This lecture concerns a single face of one protein, and a nanobody placed against it. The target is the tRNA threonylcarbamoyladenosine biosynthesis protein TsaE from Schleiferiaceae, possibly one domain of it. The surface to cover combines an early strand (Ile5, Gln6, Ile7), a nearby helix (Glu12 through Ile19 and Leu20), and the stretch from Thr22 to Tyr24. Ile5, Ile19 and Leu20 offer greasy surface; Tyr8, Glu12 and Lys15 bring polar groups and charge. A binder must satisfy both characters.

Nobody has measured binding here: structures and effects alike are a model's predictions.

Target sequence: MDGMIQIYSPEEYEKVAEILLTTYKHIKLWLFDGPMGAGKTTFIRALMQKAGVKDVVSSPTFALVNEYERADGEPVYHLDCYRLSGIDEAIQAGIDEIVTSGKWCLIEWPKIIEPLLWGTALLITFEKIDNHRSVLTELKTYE

Starting nanobody sequence: QVQLQESGGGLVQPGGSLRLSCAASGTDFELLALGWYRQAPGKERELVASITFSGNTEYAESVEGRFTISRDNVKNTLYLQMNSLKPEDTAMYYCRDFIPGSWGQGTQVTVSS

Residues are numbered sequentially along each chain. Each mutant is compared with the template, the best design so far, which at first is the starting nanobody.

## Mutant 1: phenylalanine 53 to glutamine

Computed for phenylalanine 53 to glutamine, in the binder's second CDR loop: weaker binding to the target. The template remains the starting nanobody. Neither version has a confidently predicted pose, so no contact can be assigned to Phe53 or to Gln53. The swap trades a large aromatic ring for a polar amide, and losing that greasy surface may hurt, but the models cannot show where.

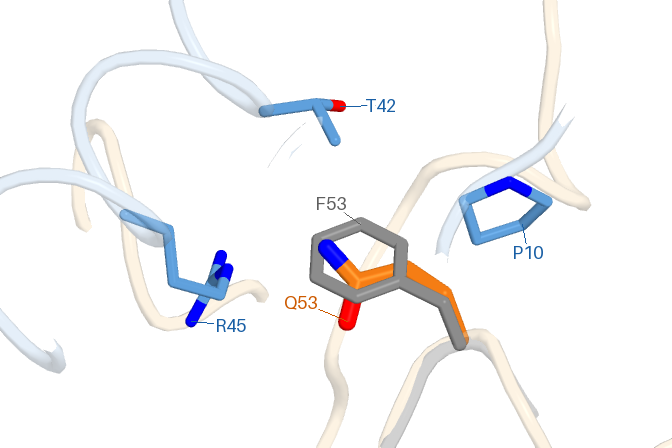
Close-up of phenylalanine 53 to glutamine, with the old binder laid onto the new pose: old side chain gray, new one orange, and target residues Pro10, Thr42 and Arg45 blue. Each close-up shows one of several predicted models, with close polar atoms joined by dashes; the text counts only contacts that most of the models share.

## Mutant 2: alanine 33 to isoleucine

Judged against the template, the alanine 33 to isoleucine mutant's predicted hold on the target is firmer, and it becomes the new template. Position 33 lies in the first CDR loop. With alanine there, the model has no confident pose; with isoleucine, the side chain packs against the target's Ile5 and Ile19. The likely reason is size and polarity: isoleucine offers more nonpolar surface than alanine's single methyl group, and its neighbors on the target are nonpolar too.

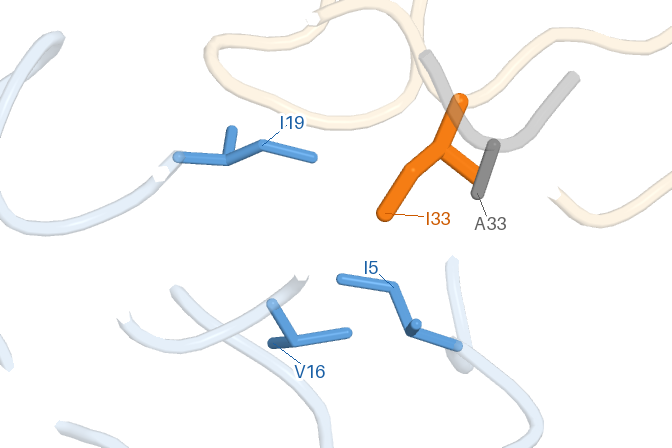
Close-up of alanine 33 to isoleucine, with target residues Ile5, Val16 and Ile19.

## Mutant 3: threonine 52 to serine

Swapping in serine for threonine 52 is predicted to leave the binder an equally good binder of the target, give or take; the template keeps threonine. In the second CDR loop, Thr52 packs on the target's Tyr8 and Glu12 and hydrogen-bonds to Glu12. Ser52 keeps the hydrogen bond and the contact with Tyr8 but loses its packing on Glu12, as does the binder's Ser54 nearby. Serine retains the hydroxyl group while dropping a methyl, which may be why so little changes.

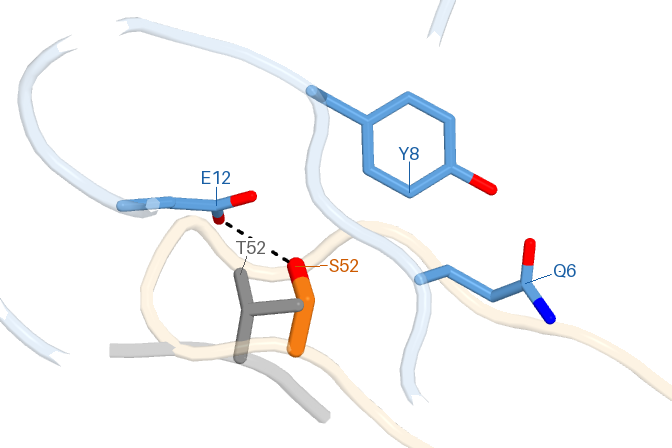
Close-up of threonine 52 to serine, with target residues Gln6, Tyr8 and Glu12.

## Mutant 4: isoleucine 33 to leucine

As far as binding the target goes, isoleucine 33 to leucine is predicted to be roughly neutral, and the template stays as it is. The old side chain packs on the target's Ile5 and Ile19, and so does the new one. Leucine and isoleucine are equally greasy and have the same number of atoms, so this part of the surface plausibly accepts either.

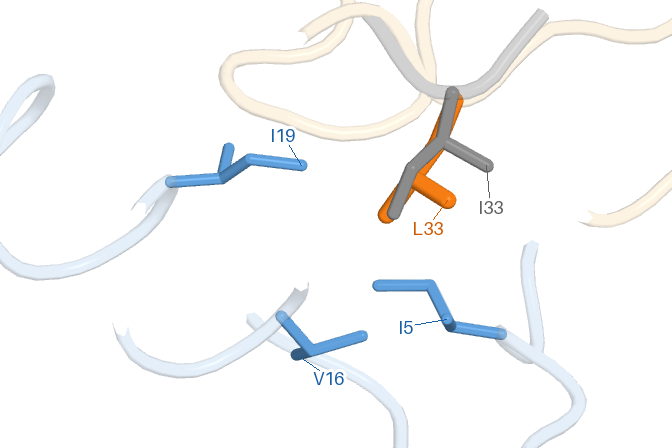
Close-up of isoleucine 33 to leucine, with target residues Ile5, Val16 and Ile19.

## Mutant 5: isoleucine 33 to valine, isoleucine 99 to valine, proline 100 to leucine

Against the target, this triple mutant is predicted to perform far worse than the template, which is kept. In the template, Ile33 packs on the target's Ile5 and Ile19. In the third CDR loop, Ile99 covers Ile5, Ile19, Leu20, Thr23 and Tyr24, while Pro100 rests on Thr23. The mutant has no confident pose, so all these contacts drop out of view together. All three new side chains are nonpolar, so polarity is no explanation, and the mutant cannot say which swap does the damage.

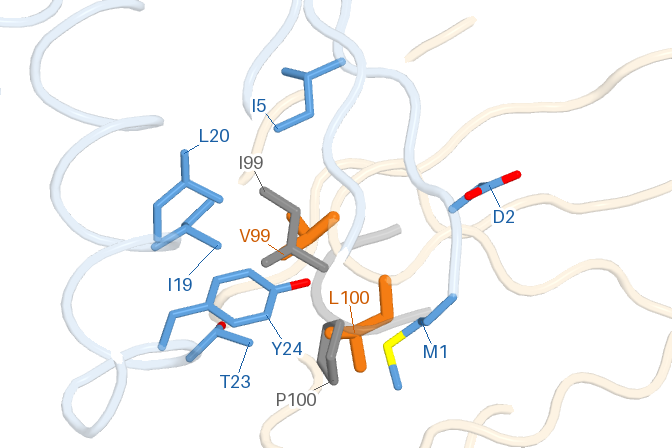
Close-up of isoleucine 99 to valine and proline 100 to leucine, with target residues Met1, Asp2, Ile5, Ile19, Leu20, Thr23 and Tyr24.

## Mutant 6: isoleucine 33 to aspartate

Seemingly, the isoleucine 33 to aspartate mutant's affinity for the target, compared with that of the template, is much lower in the prediction. The template again stands. Ile33 packs on the target's Ile5 and Ile19; with Asp33, the confident pose disappears. A charged carboxylate is costly to bury beside two isoleucines, which probably explains the large drop.

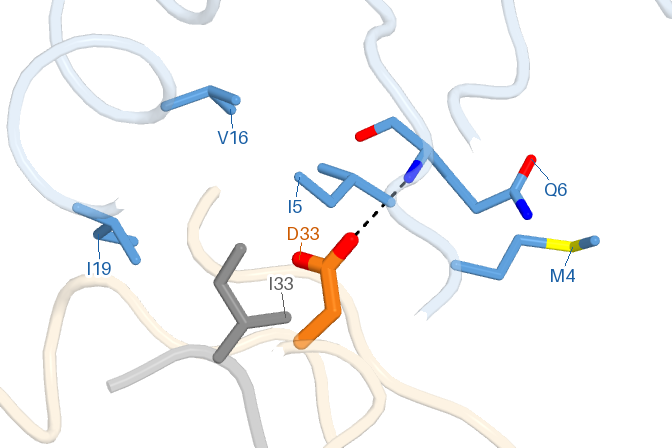
Close-up of isoleucine 33 to aspartate, with target residues Met4, Ile5, Gln6, Val16 and Ile19.

## Mutant 7: isoleucine 99 to valine

Computed for isoleucine 99 to valine alone: tighter binding to the target. Valine 99 enters the template. The old and new side chains pack on the same five target residues: Ile5, Ile19, Leu20, Thr23 and Tyr24. Valine is one carbon smaller and still nonpolar, so it keeps the greasy character, but the contacts do not show why it should be better. The same swap was part of mutant 5; since it helps here alone, it is unlikely to be what spoiled that combination.

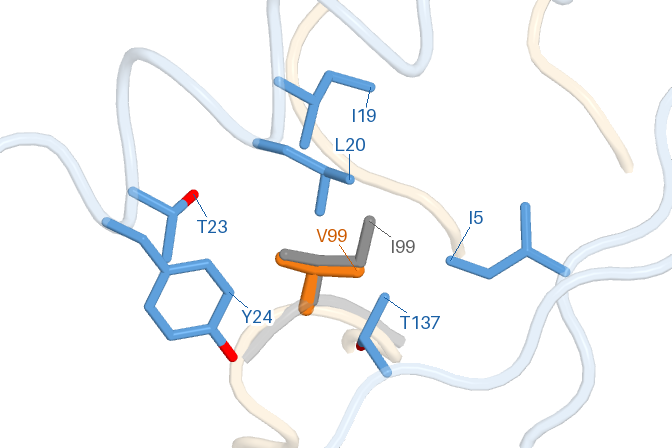
Close-up of isoleucine 99 to valine, with target residues Ile5, Ile19, Leu20, Thr23, Tyr24 and Thr137.

## Mutant 8: isoleucine 33 to methionine

Judged against the template, the isoleucine 33 to methionine mutant's predicted hold on the target is far looser, so isoleucine stays. Yet Met33 packs on the target's Ile5 and Ile19, just as Ile33 does. The contacts therefore do not account for the loss. Methionine's longer, more flexible chain may fit less well, but that is a guess; the safer lesson is that touching the right residues is not enough.

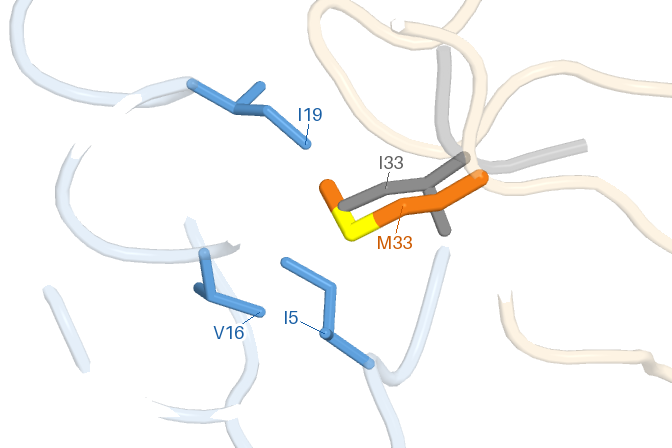
Close-up of isoleucine 33 to methionine, with target residues Ile5, Val16 and Ile19.

## Mutant 9: threonine 52 to leucine, asparagine 56 to arginine, phenylalanine 98 to lysine

Swapping in these three residues is predicted to leave the binder a weaker binder of the target, and the template is unchanged. Leu52 keeps its packing on the target's Glu12 but loses Thr52's hydrogen bond to it and the contact with Tyr8. Asn56, also in the second CDR loop, packs on Tyr8 and hydrogen-bonds to Glu12; Arg56 keeps the packing, forms a salt bridge with Glu12 and hydrogen-bonds to the backbone of Gln6. In the third loop, Phe98 packs on the target's Gly3 and Met4, whereas Lys98 makes only a hydrogen bond to Met4's backbone.

Elsewhere, the binder's Phe53 gains Val16, but Ser54 loses its packing on Glu12, Glu58 its hydrogen bond to Tyr8, and Val99 its contact with Ile5. The lost nonpolar contacts may outweigh the new polar ones, though no single swap can be blamed.

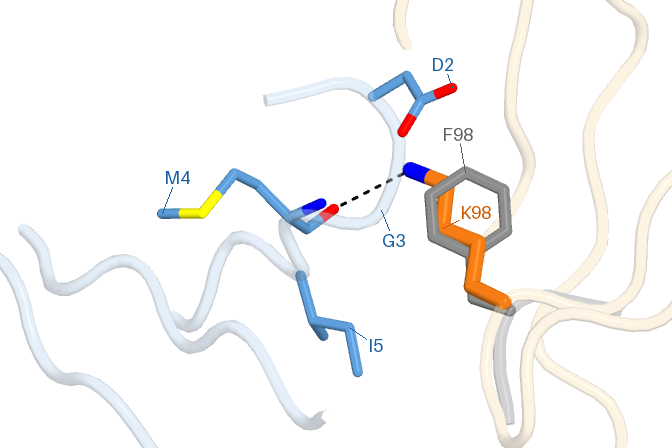
Close-up of phenylalanine 98 to lysine, with target residues Asp2, Gly3, Met4 and Ile5.

## Mutant 10: threonine 52 to leucine

As far as binding the target goes, threonine 52 to leucine on its own is predicted to be detrimental, and threonine remains in the template. Thr52 packs on the target's Tyr8 and Glu12 and hydrogen-bonds to Glu12; Leu52 keeps only the packing on Glu12. The binder's Leu31 gains Lys15 and Phe53 gains Val16, while Val99 lets go of Ile5. Leucine's side chain cannot hydrogen-bond, so the unanswered Glu12 is a plausible cost.

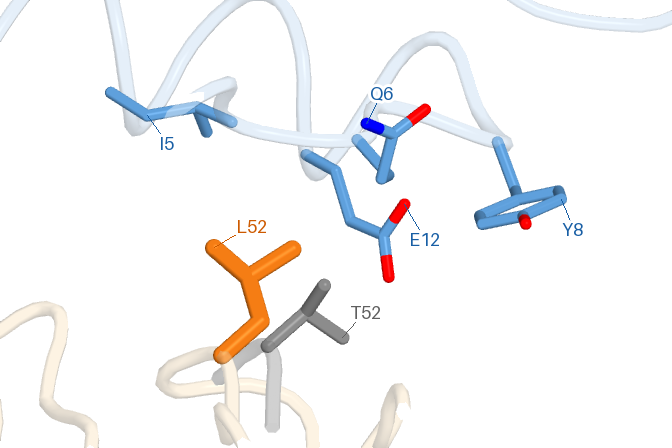
Close-up of threonine 52 to leucine, with target residues Ile5, Gln6, Tyr8 and Glu12.

## Mutant 11: asparagine 56 to arginine

Against the target, the asparagine 56 to arginine mutant is predicted to perform far worse than the template, which does not change. On paper, Arg56 looks attractive: it keeps Asn56's packing on the target's Tyr8, replaces the hydrogen bond to Glu12 with a salt bridge, and adds a hydrogen bond to Gln6's backbone. Phe53 also gains Val16. But the binder's Thr52 loses both Tyr8 and its hydrogen bond to Glu12, and Leu31 loses Ile19. The larger, charged arginine may crowd out Thr52, though these losses hardly explain so large a drop.

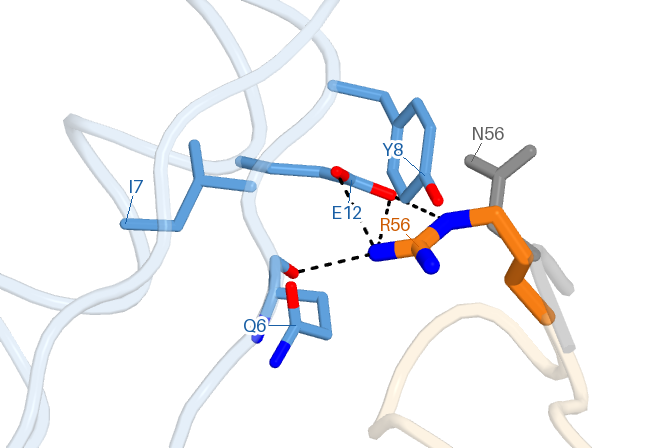
Close-up of asparagine 56 to arginine, with target residues Gln6, Ile7, Tyr8 and Glu12.

## Mutant 12: tyrosine 59 to serine

Seemingly, the tyrosine 59 to serine mutant's predicted affinity for the target, compared with that of the template, is about the same; the template keeps tyrosine. Tyr59 sits at the end of the second CDR loop and has no steady contact with the target, and neither does Ser59. A large aromatic residue can probably be traded for a small polar one here because the position takes little part in the interface.

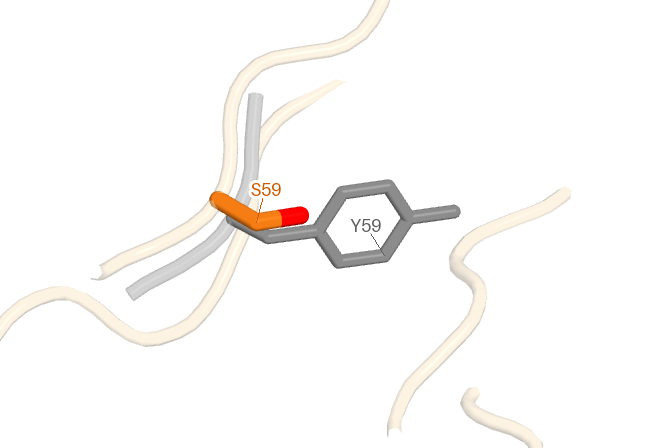
Close-up of tyrosine 59 to serine, with no target residue close enough to be drawn.

## Mutant 13: serine 54 to tyrosine, glutamate 58 to aspartate, valine 99 to asparagine

Computed for this triple mutant: far weaker binding to the target. The template is retained. There, Ser54 packs on and hydrogen-bonds to the target's Glu12, Glu58 does the same with Tyr8, and Val99 packs on Ile5, Ile19, Leu20, Thr23 and Tyr24. None of this survives in a confident pose. Asparagine's polar amide suits that greasy surroundings poorly and may contribute, but the three swaps are not separated.

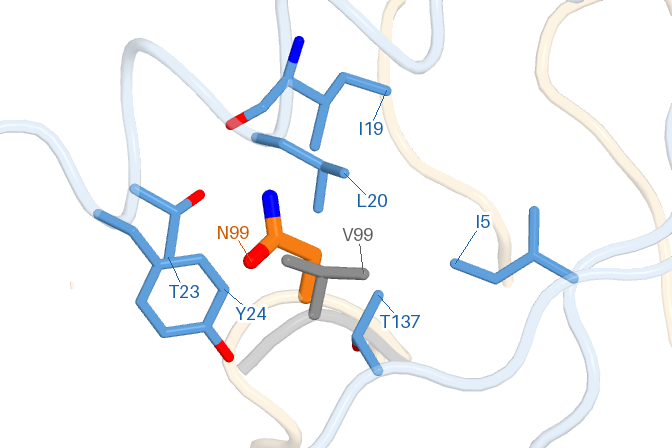
Close-up of valine 99 to asparagine, with the mutant laid onto the earlier design's pose and target residues Ile5, Ile19, Leu20, Thr23, Tyr24 and Thr137.

## Mutant 14: isoleucine 33 to phenylalanine, asparagine 56 to serine, glutamate 58 to lysine

Judged against the template, this triple mutant's predicted hold on the target is far looser, and the template carries on. Ile33's packing on the target's Ile5 and Ile19, Asn56's contacts with Tyr8 and Glu12, and Glu58's packing and hydrogen bond with Tyr8 all vanish with the confident pose. Phenylalanine is bulkier than isoleucine, and lysine reverses glutamate's charge; either could matter, but the blame stays shared.

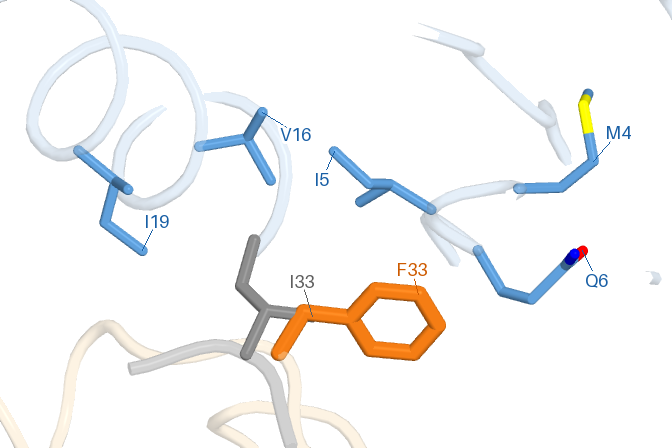
Close-up of isoleucine 33 to phenylalanine, with the mutant laid onto the earlier design's pose and target residues Met4, Ile5, Gln6, Val16 and Ile19.

## Mutant 15: isoleucine 33 to tyrosine

Swapping in tyrosine for isoleucine 33 is predicted to leave the binder a weaker binder of the target, so isoleucine holds its place in the template. Tyr33 still packs on the target's Ile5 and adds Gln6, with a hydrogen bond to Gln6's backbone, but it gives up Ile19. The new hydrogen bond apparently does not repay the lost nonpolar contact.

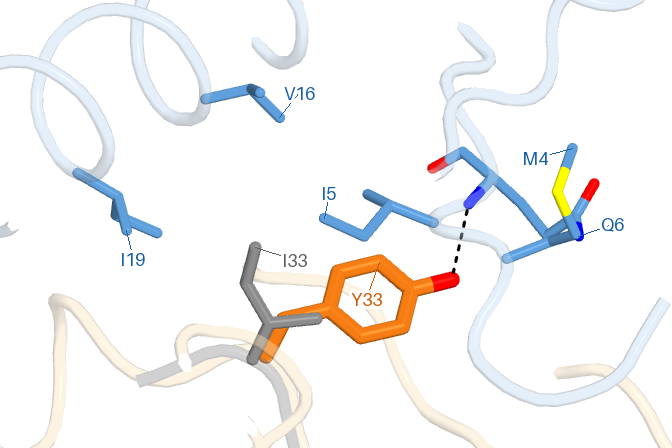
Close-up of isoleucine 33 to tyrosine, with target residues Met4, Ile5, Gln6, Val16 and Ile19.

## Mutant 16: threonine 52 to leucine, asparagine 56 to arginine, proline 100 to threonine

As far as binding the target goes, this combination is predicted to be strongly beneficial, and it becomes the template. Leu52 packs on the target's Glu12 without Thr52's hydrogen bond or its contact with Tyr8. Arg56 packs on Tyr8, forms a salt bridge with Glu12 and hydrogen-bonds to Gln6's backbone. Pro100 packs on Thr23; Thr100 only grazes Thr23 and Tyr24.

Around them, the binder's Leu31 gains Thr22, Phe53 gains Val16, and Val99's backbone gains a hydrogen bond to Tyr24. Ser54 loses Glu12, and Val99 loses Ile5. Arginine's charge may now answer Glu12 in place of the lost hydrogen bonds. Still, the first two swaps are each predicted to hurt alone, and proline 100 to threonine is never tested alone, so the gain belongs to the combination.

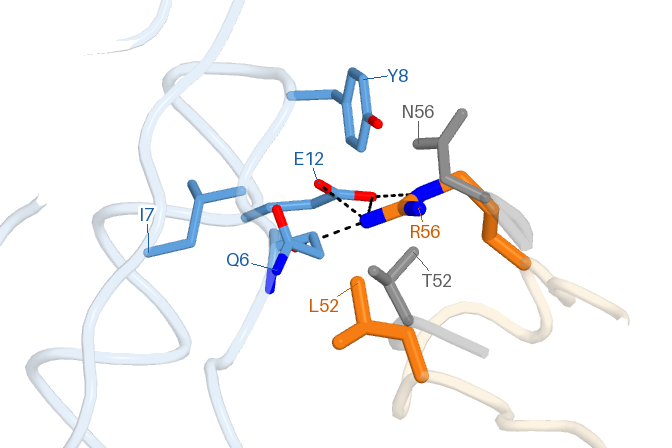
Close-up of asparagine 56 to arginine and threonine 52 to leucine, with target residues Gln6, Ile7, Tyr8 and Glu12.

## The final design

The last mutant is the overall best, and its predicted binding is far better than the starting nanobody's. It carries isoleucine 33, leucine 52, arginine 56, valine 99 and threonine 100, and its modelled interface is confident.

Final nanobody sequence: QVQLQESGGGLVQPGGSLRLSCAASGTDFELLILGWYRQAPGKERELVASILFSGRTEYAESVEGRFTISRDNVKNTLYLQMNSLKPEDTAMYYCRDFVTGSWGQGTQVTVSS

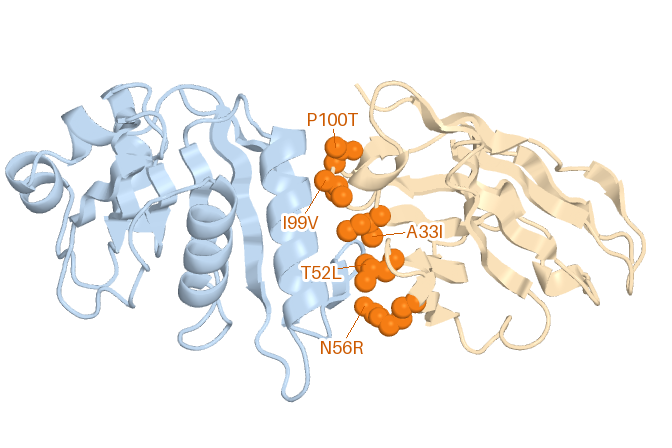
The whole final complex, with the target pale blue, the binder pale orange, and the side chains that differ from the start as orange spheres.

## What this target wants from a binder

The predictions favor a greasy center. At binder position 33, they favor isoleucine or leucine against the target's Ile5 and Ile19. Aspartate, methionine and tyrosine are all predicted to be worse there; valine and phenylalanine appear only in failing combinations, so their own effects stay open. At position 99, valine is favored over isoleucine beside Ile19 and Thr23, while asparagine is doubtful, having been tried only in company. Phe53 suits the nonpolar side of the helix, around Val16 and Ile19, and replacing it with glutamine is predicted to hurt.

The rim asks for an answer to Glu12. Threonine or serine at position 52 can supply a hydrogen bond; arginine at 56 can supply a salt bridge, but is predicted to pay off only in the combination with leucine 52 and threonine 100. Position 59 seems free to vary. What to avoid is a charge facing the isoleucines, and the assumption that one more contact, or one more salt bridge, must mean a better binder.